A small helical protein poses a chemical problem for an antibody: greasy side chains lie among acidic and polar ones, and covering the first kind means accommodating the second. Here the target was an EcoEI R protein C-terminal domain-containing protein from Eubacteriales, possibly just one domain of it, and the binder was an antibody Fv. All structures and binding outcomes below were computed by a model, not measured.

Target sequence: MLYKYSDLAQQVLQTLLERYMNDGIRDIADTKILEQKEFQHFGSPMKIAKLFGSRAAYLQAVKELQDELYSA

Starting Fv: VH: EVQLVESGGGLVQPGGSLRLSCAASGFTISDYKMHWVRQAPGKGLEWVARIEPSDGETRYADSVKGRFTISADTSKNTAYLQMNSLRAEDTAVYYCAKQDSDPKIIGMDVWGQGTLVTVSS VL: DIQMTQSPSSLSASVGDRVTITCRASQDSRLFSYYLSAWYQQKPGKAPKLLIYWLDKLQSGVPSRFSGSGSGTDFTLTISSLQPEDFATYYCQQFRKNSSTFGQGTKVEIK

The predicted pose of the binder on its target:
């Protein structure tokens, strides 16, 4: 359930969704996406991962987002 | 040209079986989600099943679980619907459809012409 | 499963009229603030044609008189100026909660 994450973490996931919807980025799990300008106000990729607790927790959250996009 | 062509429909008795095929051309099915959607005469659309051919993951409507099996053969670029234990309420035109995996498109953007399945005594 | 209820089930309108068709989901189907939804047009004897996806994005080749919107659990298809070729049945669809469901359909007849 994506709504278990903090408000700021949810904003990161929503920004990933917007990149997927609008810009055709198919691999939203690639952490290089976090270096793009749309993510700069959240901080570095490391700081972003800490919003979820760890890099592994971040990747699990992205997998949950991907599952929501591909569940139908 | 992107096309889907269904085949295998026909008349079958209740309790019988039928296998539908959906041959794809102009794209590679392993890059997409493939769906079956049916429409009973004079009625609306009802989603039946889908498959992700890349990993074989499937989903089914509750009305067909345990009786229908969706599958794909990526070497033949074809999706299938195996229908067992058929009932009168399964009578419908069966469409196959491609769900575009392009991030900008989430709907079923290419549909076949449909194949009619009639289940009656 | 999320139930999708379309209204009206049918309508008659004149060429040039503004037409609105609504789908209501039985529960909130949004992902964050976004709707995983589509609209289709189907003419008799033909397969459905995708019109709208992601609530409000037009499929390639679809006239700009078609638009989509949403509020809460409601999704709306609007035809701003009905044309004779828009005589068809329209279906909404959603893609959340491990299933895909269609509305029952809305038949649009030209007066």
């Amino acid at each position: 359930m994506l709504y278990k994450y903090s408000d700021l973490a949810q904003q990161v996931l929503q920004t990933l969704l917007e990149r997927y919807m609008n810009d055709g980025i198919r691999d939203i799990a690639d952490t290089k996406i976090l270096e793009q300008k749309e993510f700069q106000h959240f901080g570095s990729p490391m700081k972003i991962a800490k919003l979820f607790g760890s890099r592994a927790a971040y990747l699990q959250a992205v997998k949950e987002l991907q599952d929501e996009l591909y569940s139908a | 040209e992107v096309q889907l062509v269904e085949s295998g429909g026909g008349l079958v008795q209740p309790g019988g079986s039928l296998r539908l095929s959906c041959a794809a051309s102009g794209f590679t099915i392993s890059d997409y989600k493939m769906h079956w959607v049916r429409q009973a005469p004079g009625k609306g659309l009802e989603w039946v099943a889908r498959i992700e051919p890349s990993d074989g993951e499937t989903r089914y409507a509750d009305s067909v679980k345990g009786r229908f099996t969706i599958s794909a053969d990526t070497s033949k670029n074809t999706a299938y619907l195996q229908m067992n234990s058929l009932r009168a309420e399964d009578t419908a035109v069966y469409y196959c459809a491609k769900q575009d995996s392009d991030p900008k498109i989430i709907g079923m953007d290419v549909w076949g012409q449909g194949t009619l399945v009639t289940v009656s005594s | 499963d999320i139930q999708m209820t379309q209204s009206p089930s049918s309508l008659s309108a004149s060429v040039g009229d503004r037409v609105t068709i609504t789908c209501r989901a039985s529960q909130d189907s949004r992902l964050f603030s976004y709707y995983l939804s589509a609209w289709y047009q189907q003419k008799p004897g033909k397969a459905p044609k995708l019109l709208i996806y992601w609530l409000d994005k037009l499929q390639s080749g679809v006239p700009s008189r078609f638009s989509g919107s949403g509020s809460g659990t409601d999704f709306t298809l609007t035809i701003s100026s009905l044309q004779p070729e828009d005589f068809a049945t329209y279906y909404c669809q959603q893609f959340r909660k491990n299933s895909s469901t269609f509305g029952q359909g809305t038949k649009v007849e030209i007066k």

Binder residues carry H: or L: for the heavy or light chain, and target residues have no prefix. Numbering is sequential along each chain. Each round was built on, and compared with, the working design, meaning the best so far.

## Round 1

The swaps were H:K33I + H:D102Y + L:F32V + L:K97Y. H:Lys33 had hydrogen-bonded to the Tyr70 backbone, H:Asp102 had paired with Arg26, and L:Lys97 had grazed Ser71. L:Phe32 had rested against Leu2, Tyr3, Gln10, Leu13 and Gln14.

The predicted effect was much weaker binding. The model could not place the variant reliably, so its contacts were unknown. Shrinking a well-surrounded aromatic ring was one plausible cost among several.

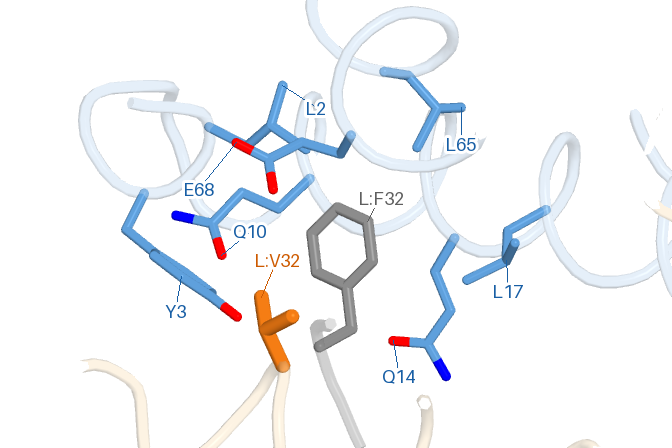
L:F32V near Leu2, Tyr3, Gln10 and Gln14, with the variant laid onto the earlier pose and the old side chain gray, the new one orange and target residues blue. Here and below, any dashes link polar atoms that lie close in one sampled model; the text follows the consensus of the predictions, so the two can differ.

## Round 2

This round combined H:S101I + H:D102S + L:K57R + L:N98Q. H:Ser101 had no steady partner, H:Asp102 had its salt bridge to Arg26, L:Lys57 had hydrogen-bonded to Asn22, and L:Asn98 had brushed Ser71.

The set raised predicted affinity and became the working design. H:Ile101 lay against Arg26, which now paired with H:Glu52, and H:Ser102 bonded to the Gly24 backbone. L:Arg57 kept Asn22 and added packing and a backbone hydrogen bond at Met21. Added contact with the salt bridge replaced may explain the gain, though no swap was isolated.

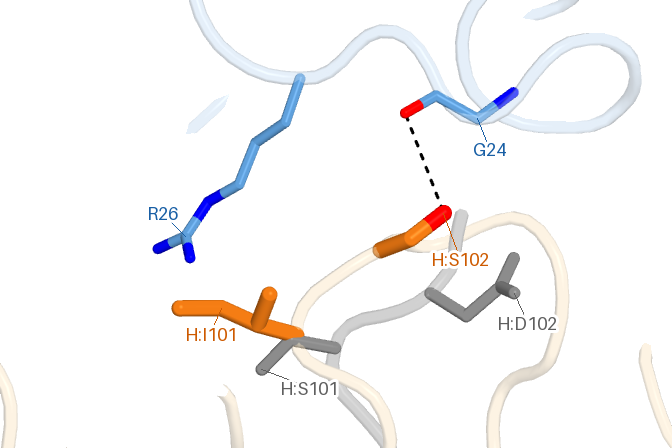
H:D102S + H:S101I beside Gly24 and Arg26.

## Round 3

Next came L:S29I + L:Y34R. In CDR-L1, L:Ser29 had made no lasting contact, while L:Tyr34 had covered Gln14, Leu17, Glu18 and Met21 and hydrogen-bonded to Glu18.

Grafting these on improved the modelled grip, and both were carried forward. L:Arg34 formed a salt bridge with Glu18 while still lying on Leu17 and Met21, and H:Arg59 gained a bond to the Ser71 backbone. Arginine can suit such a mixed patch, offering a greasy stem and a charged tip. It seemed the likelier contributor, since L:Ile29 found no partner.

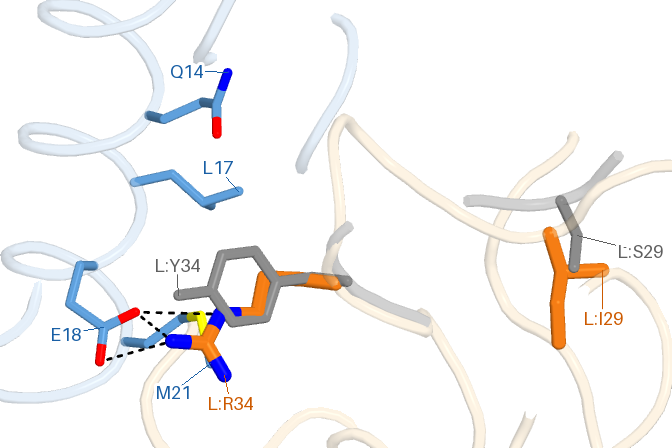
L:Y34R + L:S29I with Gln14, Leu17, Glu18 and Met21.

## Round 4

H:E52D + H:R59H altered CDR-H2. By now H:Glu52 had no steady contact, and H:Arg59 held the Ser71 backbone.

Calculations indicated that the pair strongly disfavored complex formation. Neither new residue engaged the target. Histidine probably lacked the reach for Ser71, but one lost bond did not fully explain so large a drop.

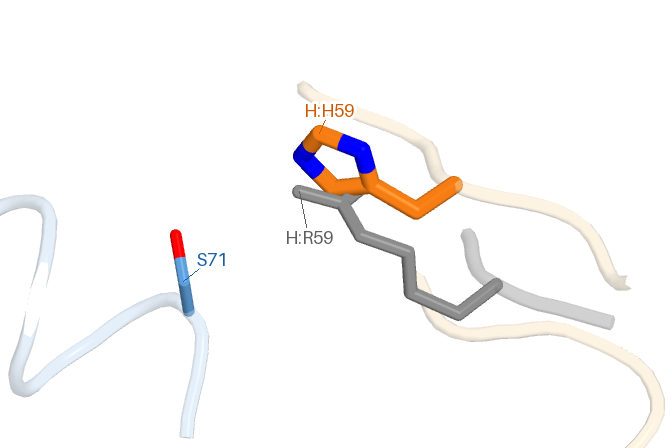
H:R59H near Ser71.

## Round 5

The swaps were L:R57W + L:Q98L. L:Arg57 had hydrogen-bonded to Asn22 and the Met21 backbone, and L:Gln98 had skimmed Ser71 and Ala72.

This variant was expected to bind far less tightly. L:Trp57 touched Met21 but made neither hydrogen bond, L:Leu98 leaned on Ser71, and H:Arg59 lost its bond. Bulky, greasy groups may have fitted these polar edges poorly.

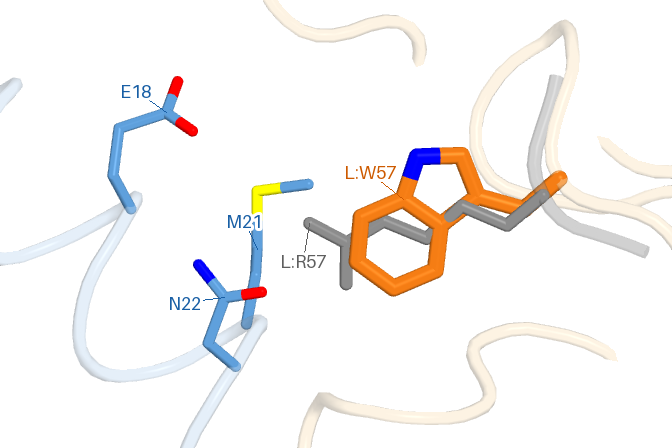
L:R57W with Glu18, Met21 and Asn22.

## Round 6

Here the set was H:R50F + H:S102K + L:F32Q + L:Q98Y. H:Arg50 had bonded to the backbone of Tyr70, Ser71 and Ala72, at the end of the target chain, and L:Phe32 had occupied its patch around Leu2 and Leu13. H:Ser102 and L:Gln98 had made only glancing contact.

The predicted effect was a large loss of binding. H:Phe50 left the interface, and L:Gln32 touched Leu13, Gln14 and Leu17 but gave up Leu2, Tyr3 and Gln10. Losing both a hydrogen-bond donor and a ring probably outweighed the new bonds from H:Lys102 to Asp23 and L:Tyr98 to Ser71.

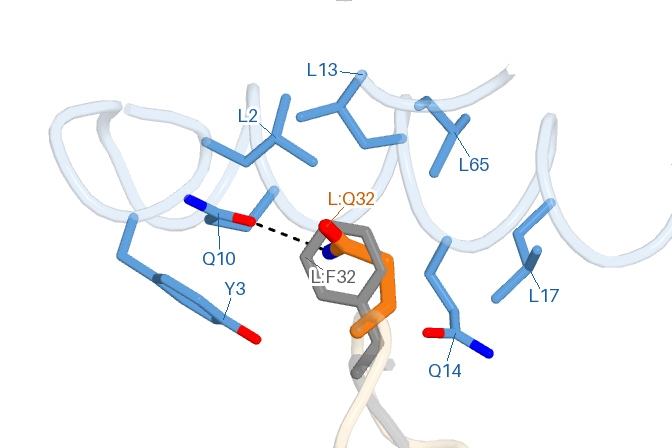
L:F32Q among Leu2, Tyr3, Gln10, Leu13, Gln14 and Leu17.

## Round 7

L:L31V + L:F32N changed two neighbors in CDR-L1. L:Leu31 had sat against Leu17, Glu68 and Leu69, next to the patch covered by L:Phe32.

The pair sharply lowered modelled affinity, and no trustworthy binding arrangement emerged. Both replacements were smaller, and asparagine is polar, so the loop presumably no longer covered the target's leucines.

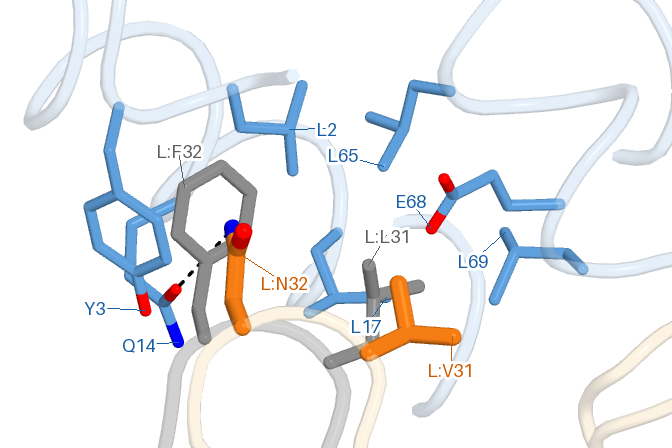
L:F32N + L:L31V near Leu2, Tyr3, Leu17 and Leu69.

## Round 8

This round joined H:R59S + H:I101V + L:L31A + L:F95W. H:Arg59 had bonded to Ser71 and L:Leu31 had lain among the leucines, while H:Ile101 and L:Phe95 had only grazed Tyr70 and Ala72, respectively.

Adding these greatly loosened the predicted grip, and again the complex could not be modelled with confidence. Cutting L:Leu31 to a methyl group may have left a hydrophobic gap, though the other swaps could share the blame.

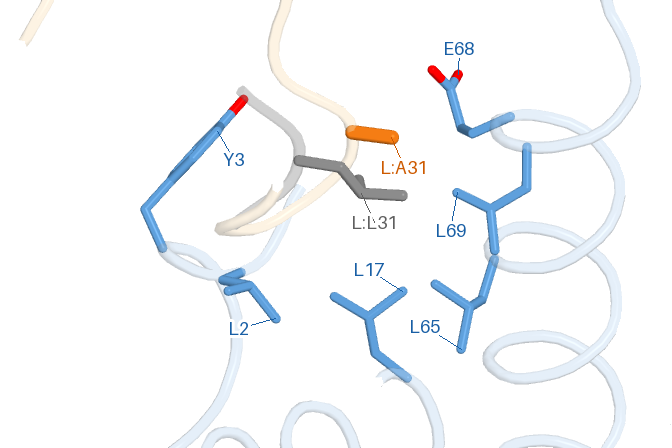
L:L31A near Leu17, Leu65, Glu68 and Leu69.

## Round 9

The swaps were H:I101T + L:R34D. H:Ile101 had lightly touched Tyr70, and L:Arg34 had paired with Glu18.

Calculations indicated that they disfavored the complex. H:Thr101 made a main-chain hydrogen bond to Tyr70, while L:Asp34 kept Leu17 and Met21 but put a negative charge near Glu18. Repulsion may have contributed, although this round could not separate it from the change at H:101.

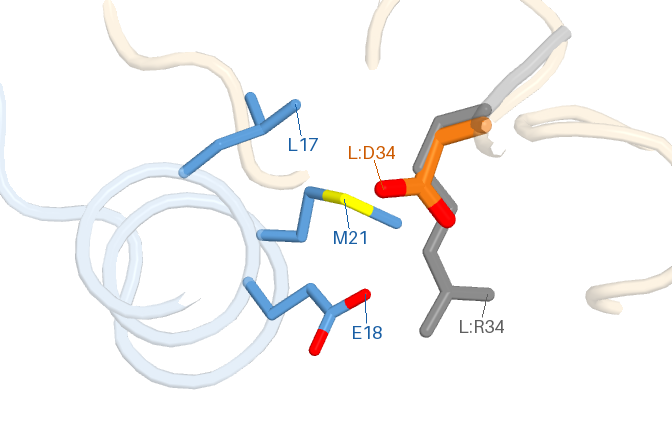
L:R34D with Leu17, Glu18 and Met21.

## Round 10

Next came H:E52L + L:R57N. H:Glu52 had no regular partner, whereas L:Arg57 had held Met21 and Asn22.

The variant was predicted to bind about as tightly as the working design, which stayed in place. L:Asn57 lost its contacts, H:Leu52 brushed Tyr70, and H:Arg59 released Ser71. New backbone bonds from H:Lys33 to Leu69 and Tyr70, and from H:Gln99 to Ala72, may have compensated. Either way, L:Arg57 appeared replaceable.

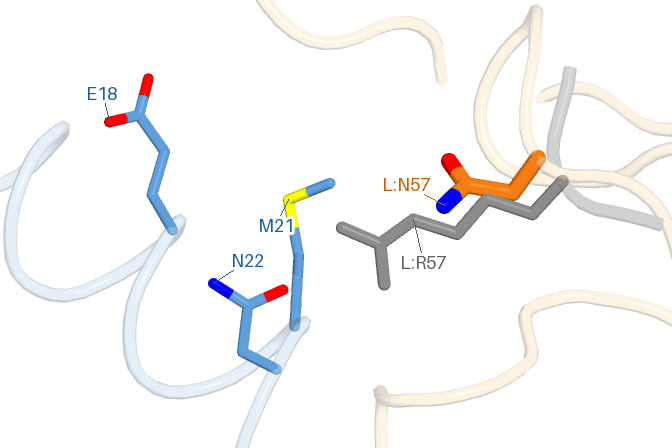
L:R57N with Glu18, Met21 and Asn22.

## Round 11

H:E52K + L:K97R changed two peripheral positions. H:Glu52 had made no steady contact, and L:Lys97 had skimmed Ser71 and Ala72.

The predicted effect was stronger binding, and this became the working design. H:Lys52 still found no partner, and L:Arg97 added only a faint touch on Glu68, so the contacts did not explain the gain. A more positive binder might suit the site's acidic residues, but that was conjecture.

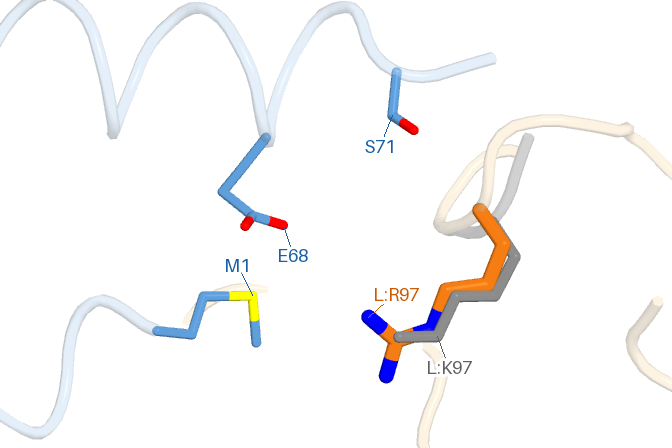
L:K97R with Met1, Glu68 and Ser71.

## Round 12

The set was H:I101N + H:S102Y + L:R34K + L:Q98Y. H:Ile101 and L:Gln98 had made main-chain bonds to Tyr70 and Ser71, respectively. H:Ser102 had grazed Gly24 and Tyr70, and L:Arg34 had paired with Glu18.

Together they lowered predicted affinity. L:Lys34 kept the salt bridge, L:Tyr98 kept its bond, and H:Tyr102 settled against Ile25 and Tyr70. H:Asn101 lost the Tyr70 bond, so a shift in CDR-H3 was a possible cause.

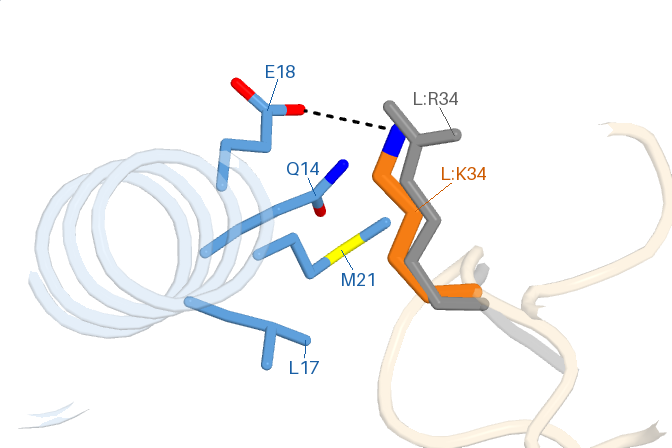
L:R34K with Gln14, Leu17, Glu18 and Met21.

## Round 13

The swaps were H:K104E + L:R96Y. H:Lys104 had lain along Asn22, Asp23 and Gly24, and L:Arg96 had formed a salt bridge with Glu68.

Grafting them on loosened the modelled grip severely. H:Glu104 sat against Asp23 and Gly24, and L:Tyr96 scarcely reached Glu68, although L:Arg97 took over that salt bridge. Removing two positive charges and adding a negative one beside acidic residues was probably costly.

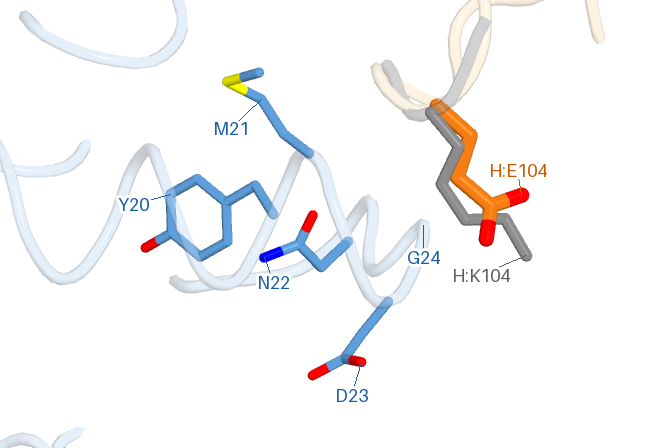
H:K104E with Asn22, Asp23 and Gly24.

## Round 14

H:I101L + H:P103H altered CDR-H3. H:Ile101 had its main-chain bond to Tyr70, and H:Pro103 had nestled among Tyr20, Gly24, Ile25 and Leu69.

Calculations indicated that the pair disfavored binding. H:Leu101 kept the bond. H:His103 bonded to the Leu69 backbone and touched Tyr70 but abandoned Tyr20, Gly24 and Ile25. Proline's compact, nonpolar ring probably fitted that hollow better and may also have stiffened the loop.

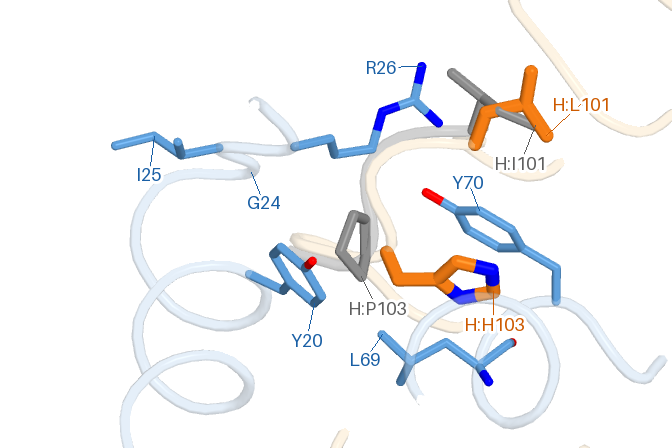
H:P103H + H:I101L with Tyr20, Gly24, Ile25, Leu69 and Tyr70.

## Round 15

This round paired L:R34D + L:R97K. L:Arg34 had its salt bridge to Glu18, and L:Arg97 had brushed Glu68, Ser71 and Ala72.

The variant was expected to bind about as tightly, and the working design was retained. L:Asp34 again sat near Glu18 while covering Leu17 and Met21, and L:Lys97 made no lasting contact. H:Lys33 and H:Gln99 took over backbone bonds from H:Arg50. The Glu18 salt bridge therefore seemed dispensable in this setting, and aspartate alone could not safely be blamed for round 9.

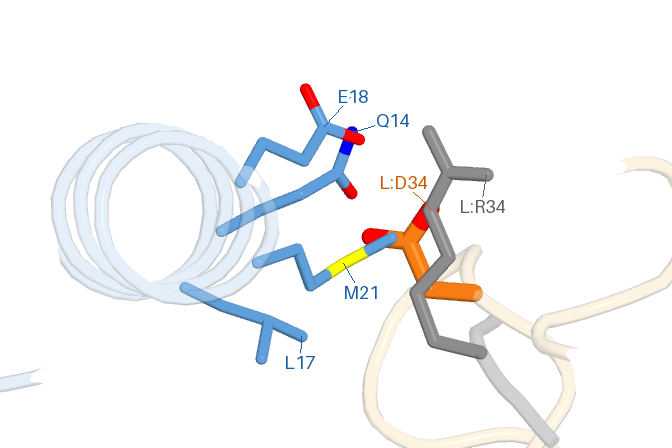
L:R34D with Gln14, Leu17, Glu18 and Met21.

## Round 16

The swaps were H:R50K + H:S102K. H:Arg50 had bonded to the Tyr70 and Ala72 backbone, and H:Ser102 had grazed Gly24 and Tyr70.

The predicted effect was weaker binding. H:Lys50 bonded to Ser71 instead, H:Lys102 found no partner, and H:Arg59 and H:Ile101 lost their bonds. Arginine's broad tip may bridge backbone oxygens better than lysine's, but round 15 had tolerated losing the H:Arg50 bonds, so the cause remained uncertain.

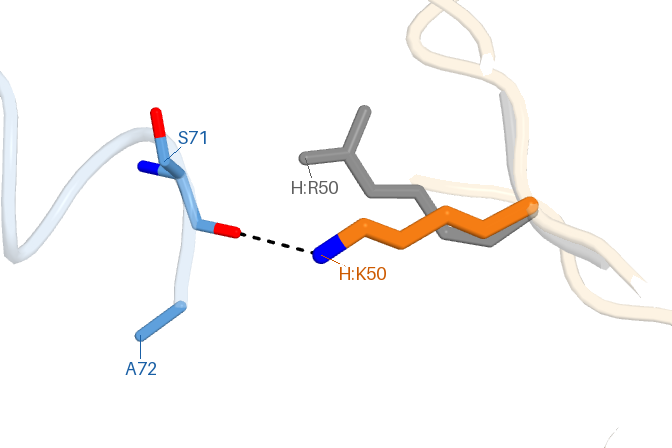
H:R50K near Ser71 and Ala72, with the old binder laid onto the new pose.

## Round 17

L:L31Y + L:L36W enlarged two CDR-L1 residues. L:Leu31 had fitted among Leu17, Leu65, Glu68 and Leu69, and L:Leu36 had just reached Leu69.

The pair greatly lowered modelled affinity. L:Tyr31 lost Leu17 and Leu69 and reached toward Met1, while L:Trp36 lay on Glu68, Leu69 and Ala72. H:Arg50 and H:Ile101 lost their backbone bonds. The extra bulk may have pushed the binder out of register.

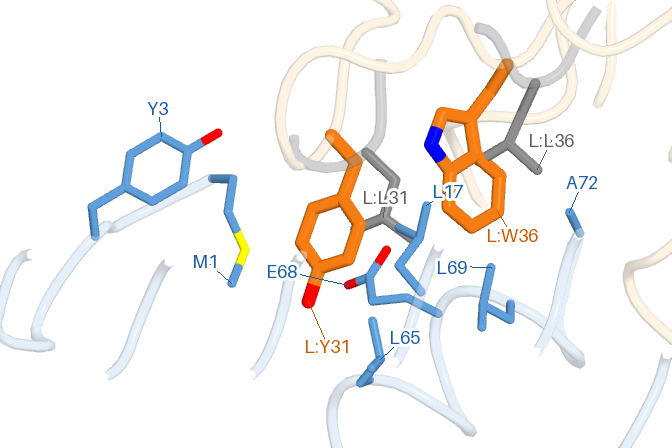
L:L31Y + L:L36W with Met1, Leu17, Leu65, Glu68, Leu69 and Ala72.

## What the target wanted

The best design came from round 11 and carried H:E52K + H:S101I + H:D102S + L:S29I + L:Y34R + L:K57R + L:K97R + L:N98Q. It was predicted to bind far better than the start, with a confidently modelled interface.

Final Fv: VH: EVQLVESGGGLVQPGGSLRLSCAASGFTISDYKMHWVRQAPGKGLEWVARIKPSDGETRYADSVKGRFTISADTSKNTAYLQMNSLRAEDTAVYYCAKQDISPKIIGMDVWGQGTLVTVSS VL: DIQMTQSPSSLSASVGDRVTITCRASQDIRLFSRYLSAWYQQKPGKAPKLLIYWLDRLQSGVPSRFSGSGSGTDFTLTISSLQPEDFATYYCQQFRRQSSTFGQGTKVEIK

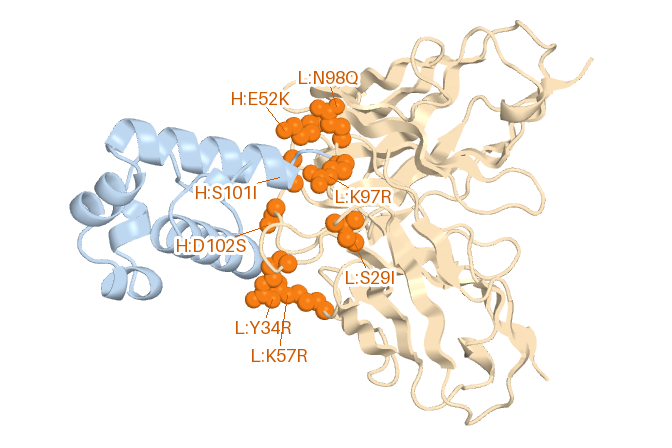
The whole final complex, with the target pale blue, the binder pale orange and side chains that differ from the start as orange spheres.

Because swaps always came in groups, preferences at single positions were inferences. The predictions favored a closely fitted nonpolar center: leucine at L:31 among Leu17, Leu65 and Leu69, an aromatic ring at L:32 over Leu2 and Leu13, and proline at H:103 against Tyr20 and Ile25. L:Trp54 covered Met21 and Leu69 but was never varied.

Around that center, they favored long, positive side chains. H:Arg50, H:Arg59 and H:Lys33 donated hydrogen bonds to the backbone of Tyr70 through Ala72, H:Lys104 lay by Asp23, and L:Arg96 paired with Glu68. Arginine also suited L:34 and L:57, though both positions tolerated a replacement in one setting.

The predictions argued against resizing L:Leu31, giving up the L:Phe32 or H:Pro103 ring, putting greasy bulk on the polar rim, and stripping positive charge from beside Asp23 and Glu68.